# Reviewing a minibinder for a Clostridium phosphotransferase IIB component

Target, the lichenan-specific phosphotransferase enzyme IIB component from Clostridium: MVKIILFCGAGISSSILATRMREAARKMHIELSVEAYPENGFEKYLNDADAVLLGPQIRYLHDKLKKICMEKRIPVDIISNTDYGMMKAENILNLVLRLIDNNKENHI

Starting binder, 64 residues: GPETRRQFEELLRMYRELRRDRPDIDPEMGRKELPEKVELFRSMGFDDDDIEEFARKVREVLSQ

Here is the predicted structure of the unmutated complex.
Amino acid sequence: MVKIILFCGAGISSSILATRMREAARKMHIELSVEAYPENGFEKYLNDADAVLLGPQIRYLHDKLKKICMEKRIPVDIISNTDYGMMKAENILNLVLRLIDNNKENHI
Amino acid sequence: GPETRRQFEELLRMYRELRRDRPDIDPEMGRKELPEKVELFRSMGFDDDDIEEFARKVREVLSQ
Repeated sequence: MVKIILFCGAGISSSILATRMREAARKMHIELSVEAYPENGFEKYLNDADAVLLGPQIRYLHDKLKKICMEKRIPVDIISNTDYGMMKAENILNLVLRLIDNNKENHI
Repeated sequence: GPETRRQFEELLRMYRELRRDRPDIDPEMGRKELPEKVELFRSMGFDDDDIEEFARKVREVLSQ
């Protein structure tokens, strides 16, 4: 089971994206859990997450949130404007899989 | 352009599906986020007329 947390701000777009990512994962035969949350209270949502994705409208928080994620050894990255705006769920799923793969290769 | 209009029509379909499948989600959440989405599309270089037409249609879906 791959557990992904999305921080995209409050809104309908995060629900659409999460739904589309679940659909893409099923087509790729990946067991995926994806949940979207507002970024306030960020740390309380990180338990057992394999990766965190940030929507582009909160990219200004990336440095702060990356420090928190690094302490917990959770990889984090930002979804591009294009992928987020157009709900390119397969691109986003591939991004997160690469992110998880790269994190497993880092033992420090 | 015609490719942009196809992309926006696909997105609009996703909004219609969400309204159908998740009527529990408050449409006000969508209305409040729409200005940020418009600005995102402007930053991506889409034509303002296409963005405004998309936004109008989204508001219509959310007002059902």

The site spans target residues Ala10 to Arg20, Pro56 and Gln57, and Asn81 to Met87. The binder meets it mainly through helices 1 and 2. All structures and changes in binding here are computed, not measured. Each variant makes replacements in the template, the best binder so far.

## 1. p.Glu33His and p.Lys37Leu

Binder Glu33, in helix 2, hydrogen-bonds to the target backbone at Ile12 and Ser13, and both it and Lys37 bond to Ser13's side chain. Computed binding goes down sharply. His33 only touches target Ile12, while Leu37 meets Gly85. The lost hydrogen bonds are a likely cause.

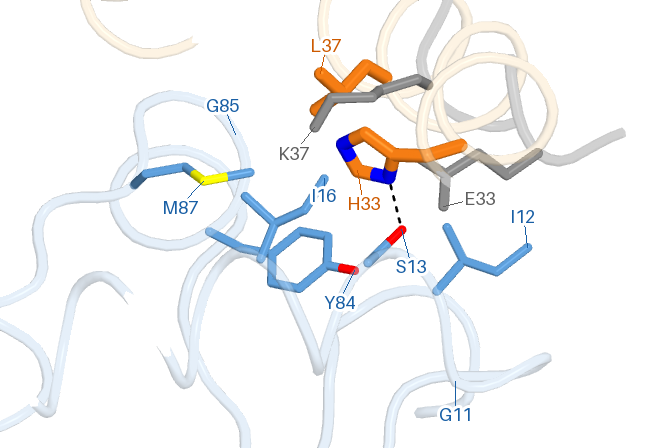
p.Glu33His and p.Lys37Leu near target Ile12, Ser13 and Gly85, with old side chains gray, new ones orange and target residues blue. These views use one predicted model apiece and draw its polar contacts as dashes; a bond that most other predictions lack is treated as absent in the text.

## 2. p.Pro27Gln and p.Leu40Tyr

In helix 2, Pro27 has no lasting target contact, and Leu40 rests against target Asn81. The predicted loss is large. No reliable bound arrangement emerges, so contacts cannot explain it.

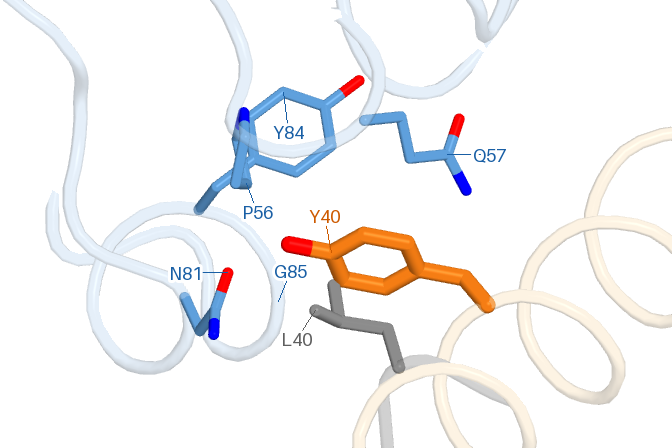
p.Leu40Tyr near target Pro56 and Asn81.

## 3. p.Leu18Phe and p.Met29Pro

Leu18 in helix 1 touches target Ile12 and Ile16, and Met29 in helix 2 touches Gly11. Computed binding is essentially unchanged, and the template stays. Phe18 meets target Ser15 and Ile16, and Pro29 keeps Gly11. Contacts lost elsewhere with both isoleucines may offset any benefit.

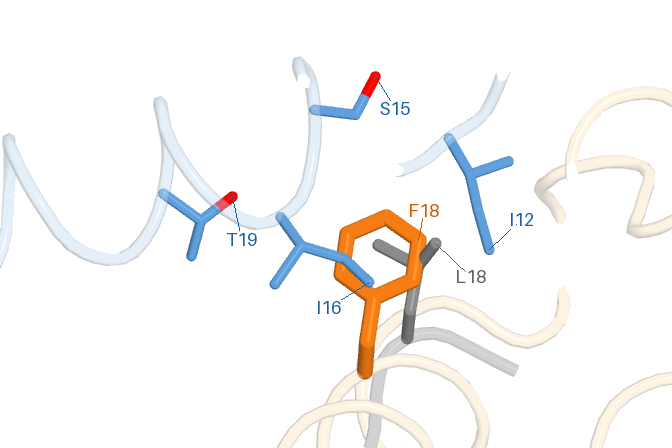
p.Leu18Phe near target Ile12, Ser15 and Ile16.

## 4. p.Ile25Phe and p.Leu40Asn

The binder's loop residue Ile25 lies against target Ile12, and Leu40 against Asn81. The calculation strongly disfavors this pair. Phe25 keeps its partner, but Asn40 hardly reaches Asn81, and binder Met44 loses target Met86. Thinner nonpolar packing may be responsible.

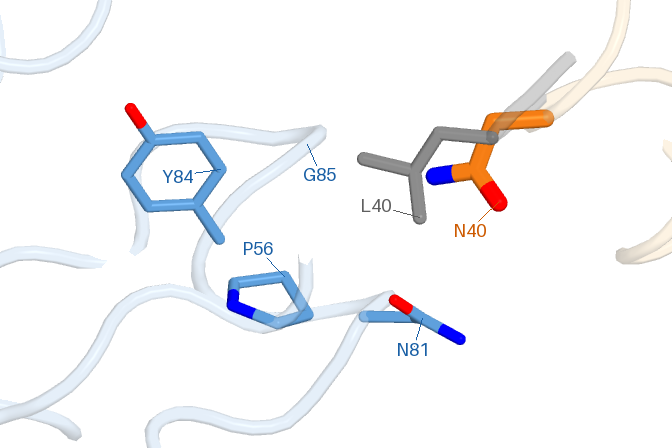
p.Leu40Asn near target Pro56 and Asn81.

## 5. p.Leu18Phe and p.Phe41Tyr

Leu18 contacts target Ile12 and Ile16, while Phe41 in helix 2 covers Gly85 and Met86. The predicted effect is positive, and both replacements enter the template. Phe18 adds target Ser15, and Tyr41 adds a hydrogen bond to the Gly85 backbone. The new hydroxyl plausibly helps by bonding without sacrificing ring contacts, though neither replacement is tested alone.

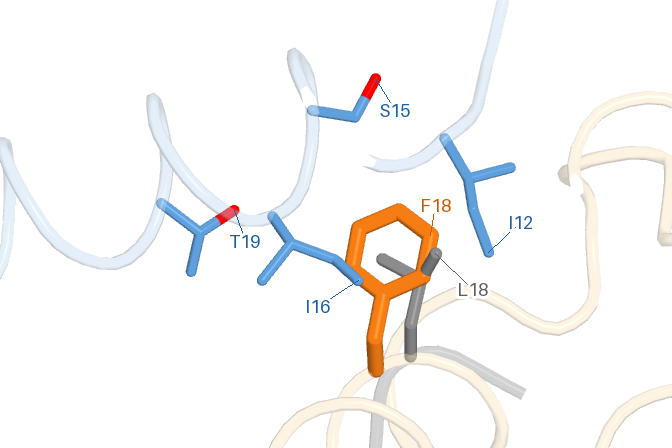
p.Leu18Phe beside target Ile12, Ser15 and Ile16.

## 6. p.Phe18Gln and p.Phe46Tyr

Phe18 spans target Ile12, Ser15 and Ile16, and Phe46, in a binder loop, touches Met86. The predicted effect is neutral, so neither is kept. Gln18 gives up Ile12 but hydrogen-bonds to Ser15, perhaps an even trade. Tyr46 stays on Met86.

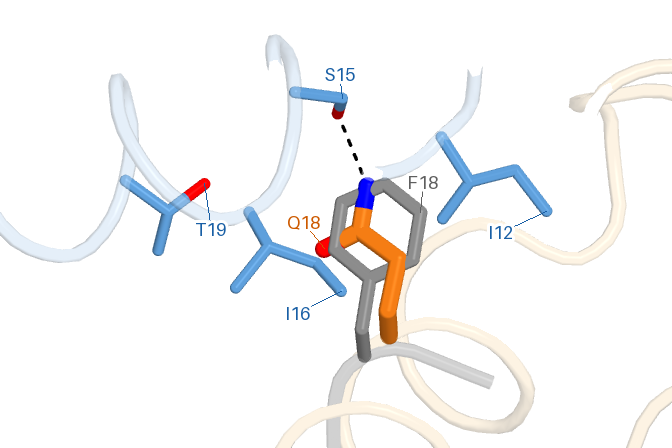
p.Phe18Gln near target Ser15 and Ile16.

## 7. p.Glu33Thr and p.Met44Thr

Glu33 bonds to target Ile12 and Ser13, while Met44 in helix 2 contacts Asn81, Thr82 and Met86. A large predicted loss follows. Thr33 only grazes target Ala10, and Thr44 skims Asn81 and Thr82. Threonine appears too short to stand in for either residue.

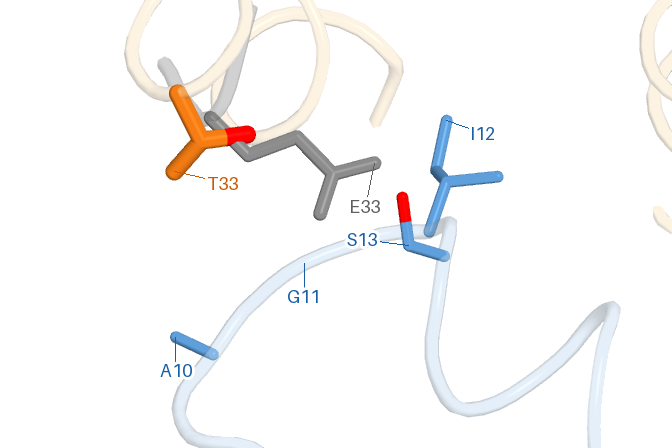
p.Glu33Thr near target Ala10 to Ser13.

## 8. p.Met29Ala and p.Glu33Val

Both original residues touch target Gly11, beside Glu33's hydrogen bonds. Computed binding goes down steeply. The smaller side chains make only glancing contacts, and binder Lys37 loses its bond to target Ser13. Valine's inability to form side-chain hydrogen bonds probably contributes.

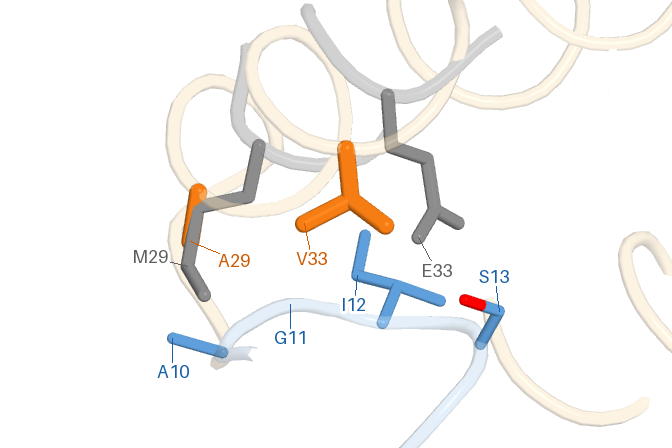
p.Glu33Val and p.Met29Ala near target Ala10 to Ser13.

## 9. p.Phe18Leu and p.Glu33His

Phe18 covers target Ile12, Ser15 and Ile16, and Glu33 bonds to the start of that helix. This variant is heavily disfavored by the calculation. Leu18 keeps the same partners, while His33 bonds to the target's Gly9 backbone. That bond apparently cannot replace the glutamate's network.

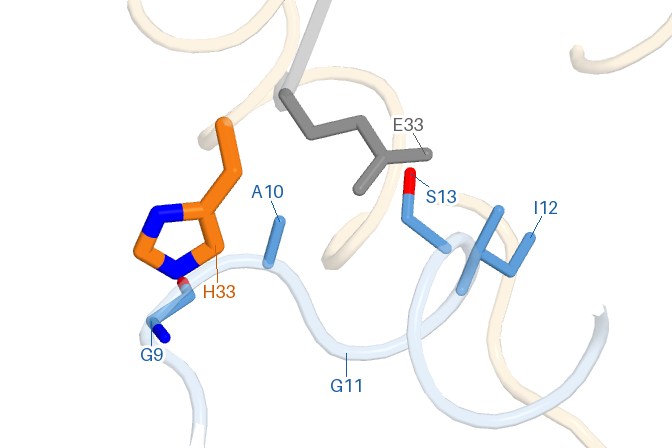
p.Glu33His near target Gly9 to Ser13.

## 10. p.Met29Val and p.Phe46Trp

Met29 sits against target Gly11, and Phe46 against Met86. The predicted effect is negative. Val29 adds target Ile12 and Trp46 retains Met86, but binder Tyr41 loses Met86. The bulkier indole may disturb its neighbor's packing.

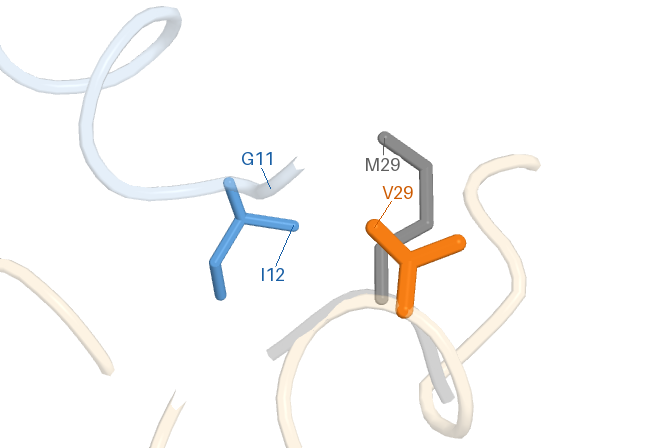
p.Met29Val near target Gly11 and Ile12.

## 11. p.Glu33Leu and p.Leu40Arg

Glu33 supplies hydrogen bonds to target Ile12 and Ser13, and Leu40 touches Asn81. The result is a large predicted loss. The binder cannot be placed with confidence, leaving no contacts to interpret, although leucine could not form glutamate's bonds.

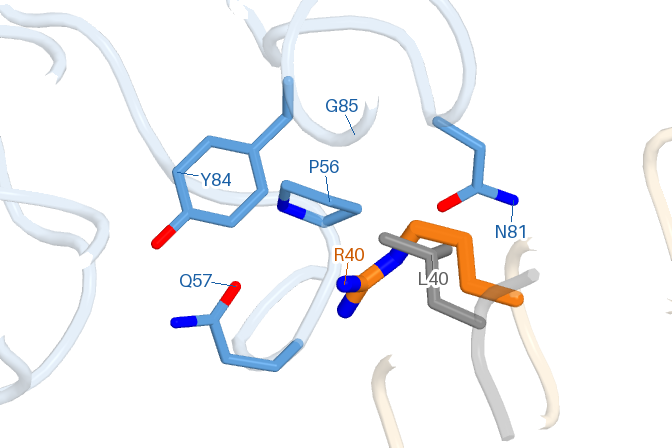
p.Leu40Arg near target Pro56, Gln57 and Asn81.

## 12. p.Met14Asp and p.Glu33Thr

Met14 in helix 1 contacts target Arg20 and Met87, while Glu33 engages Gly11 to Ser13. Computed binding falls far below the template's. Asp14 forms a salt bridge with Arg20 but leaves Met87, and Thr33 merely brushes target Ala10 and Gly11. The new charge pair seems unable to repay the lost interactions.

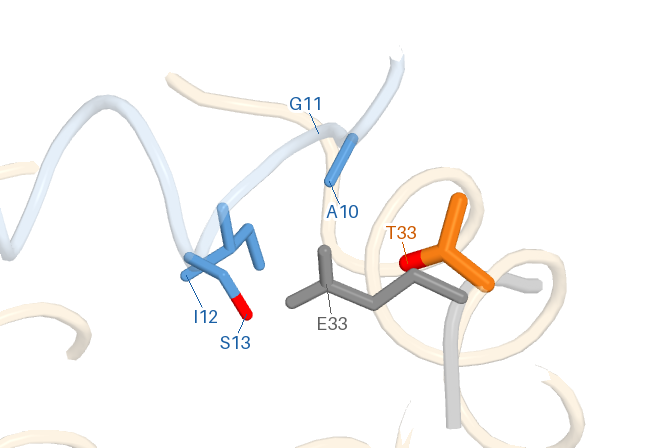
p.Glu33Thr beside target Ala10 to Ser13.

## 13. p.Met29Pro and p.Lys37Leu

Met29 touches target Gly11, and Lys37 hydrogen-bonds to Ser13. The calculation favors this variant, which becomes the template. Pro29 keeps Gly11, while Leu37 lightly touches target Ser13, Gln57 and Tyr84. These contacts do not explain the gain, though proline may stiffen the early part of helix 2 and leucine may be easier to bury than lysine. Leu37's acceptance here points to His33 as the likelier problem in variant 1.

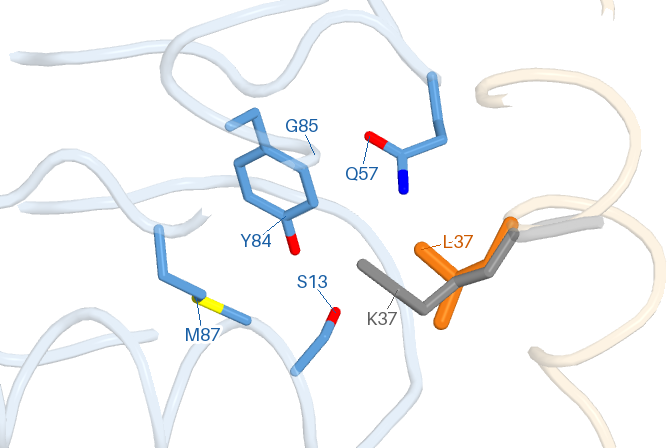
p.Lys37Leu near target Ser13, Gln57 and Tyr84.

## 14. p.Phe8Leu and p.Leu40Ile

Phe8 in helix 1 now has no persistent target contact, and Leu40 touches target Pro56 and Asn81. Computed binding goes down. Leu8 also lacks a steady partner, and Ile40 keeps only Asn81. Losing Pro56 or altering the binder's internal packing could account for the drop.

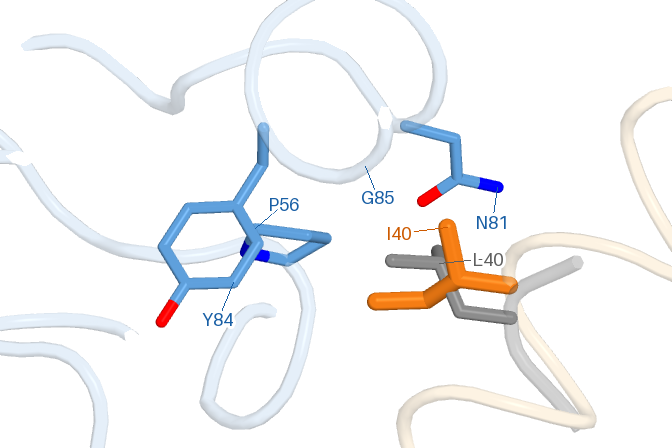
p.Leu40Ile near target Pro56 and Asn81.

## 15. p.Leu11Val and p.Leu40Ile

Leu11 in helix 1 meets target Met86 and Met87, and Leu40 meets Pro56 and Asn81. Predicted binding holds about level, and the template stays. Val11 loses Met87, but Ile40 keeps both partners and adds target Gln57. Isoleucine's fit therefore seems to depend on the accompanying replacement.

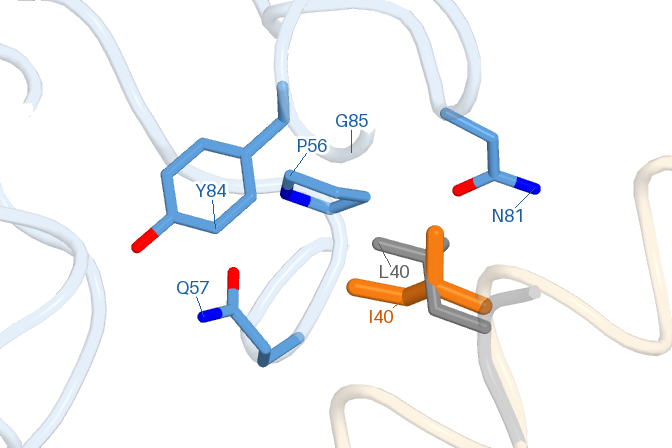
p.Leu40Ile near target Pro56, Gln57 and Asn81.

## 16. p.Tyr15Phe and p.Ser43Glu

Tyr15 in helix 1 lies against target Ile12 and Ile16, and Ser43 in helix 2 hydrogen-bonds to Asn81. The pair brings a predicted loss. Phe15 retains both isoleucines, whereas Glu43 scarcely touches Asn81. The missing bond is a plausible cause, though removing tyrosine's hydroxyl may also matter.

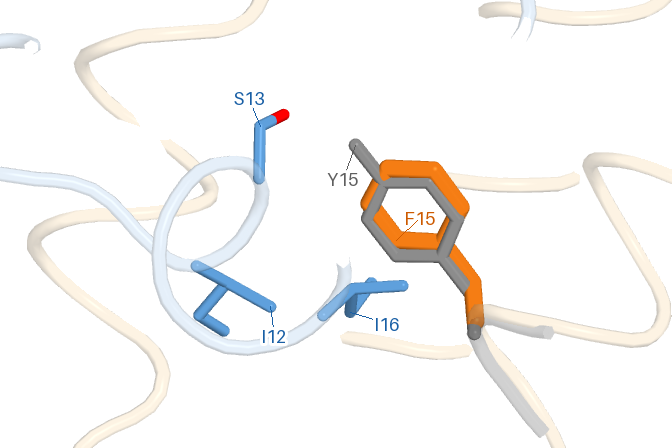
p.Tyr15Phe near target Ile12, Ser13 and Ile16.

## The resulting design and what the target wants

The best design is variant 13, carrying p.Leu18Phe, p.Met29Pro, p.Lys37Leu and p.Phe41Tyr. Its predicted gain over the start is large, and its interface is modelled with confidence.

Final sequence: GPETRRQFEELLRMYREFRRDRPDIDPEPGRKELPELVELYRSMGFDDDDIEEFARKVREVLSQ

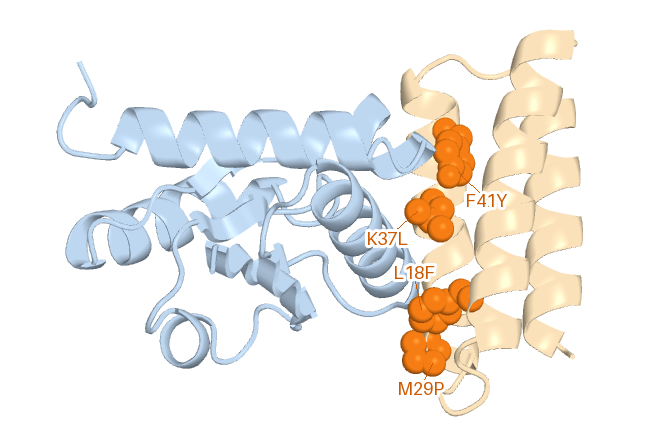
The final complex, with the target pale blue, the binder pale orange and side chains that differ from the start as orange spheres.

The predictions most consistently favor glutamate at binder position 33. Its carboxylate suits the backbone amides of target Ile12 and Ser13 at the start of a helix, as well as the Ser13 hydroxyl. Every variant with histidine, threonine, valine or leucine there shows a large predicted loss, although each carries a second replacement.

Around target Met86 and Met87, the predictions favor a largely nonpolar cover from binder Leu11, Met14, Tyr41, Met44 and Phe46, with hydrogen bonds from Tyr41 to target Gly85 and from Ser43 to target Asn81. The binder's Tyr15 and Phe18 rings cover target Ile16, though position 18 also appears to tolerate glutamine. Binder Pro29 and Leu37 are favored together.

Position 40 appears to prefer a medium aliphatic side chain against target Pro56 and Asn81, since variants with tyrosine, asparagine or arginine there are strongly disfavored. With the same caution about paired replacements, the predictions argue against glutamate at 43, threonine at 44 and tryptophan at 46.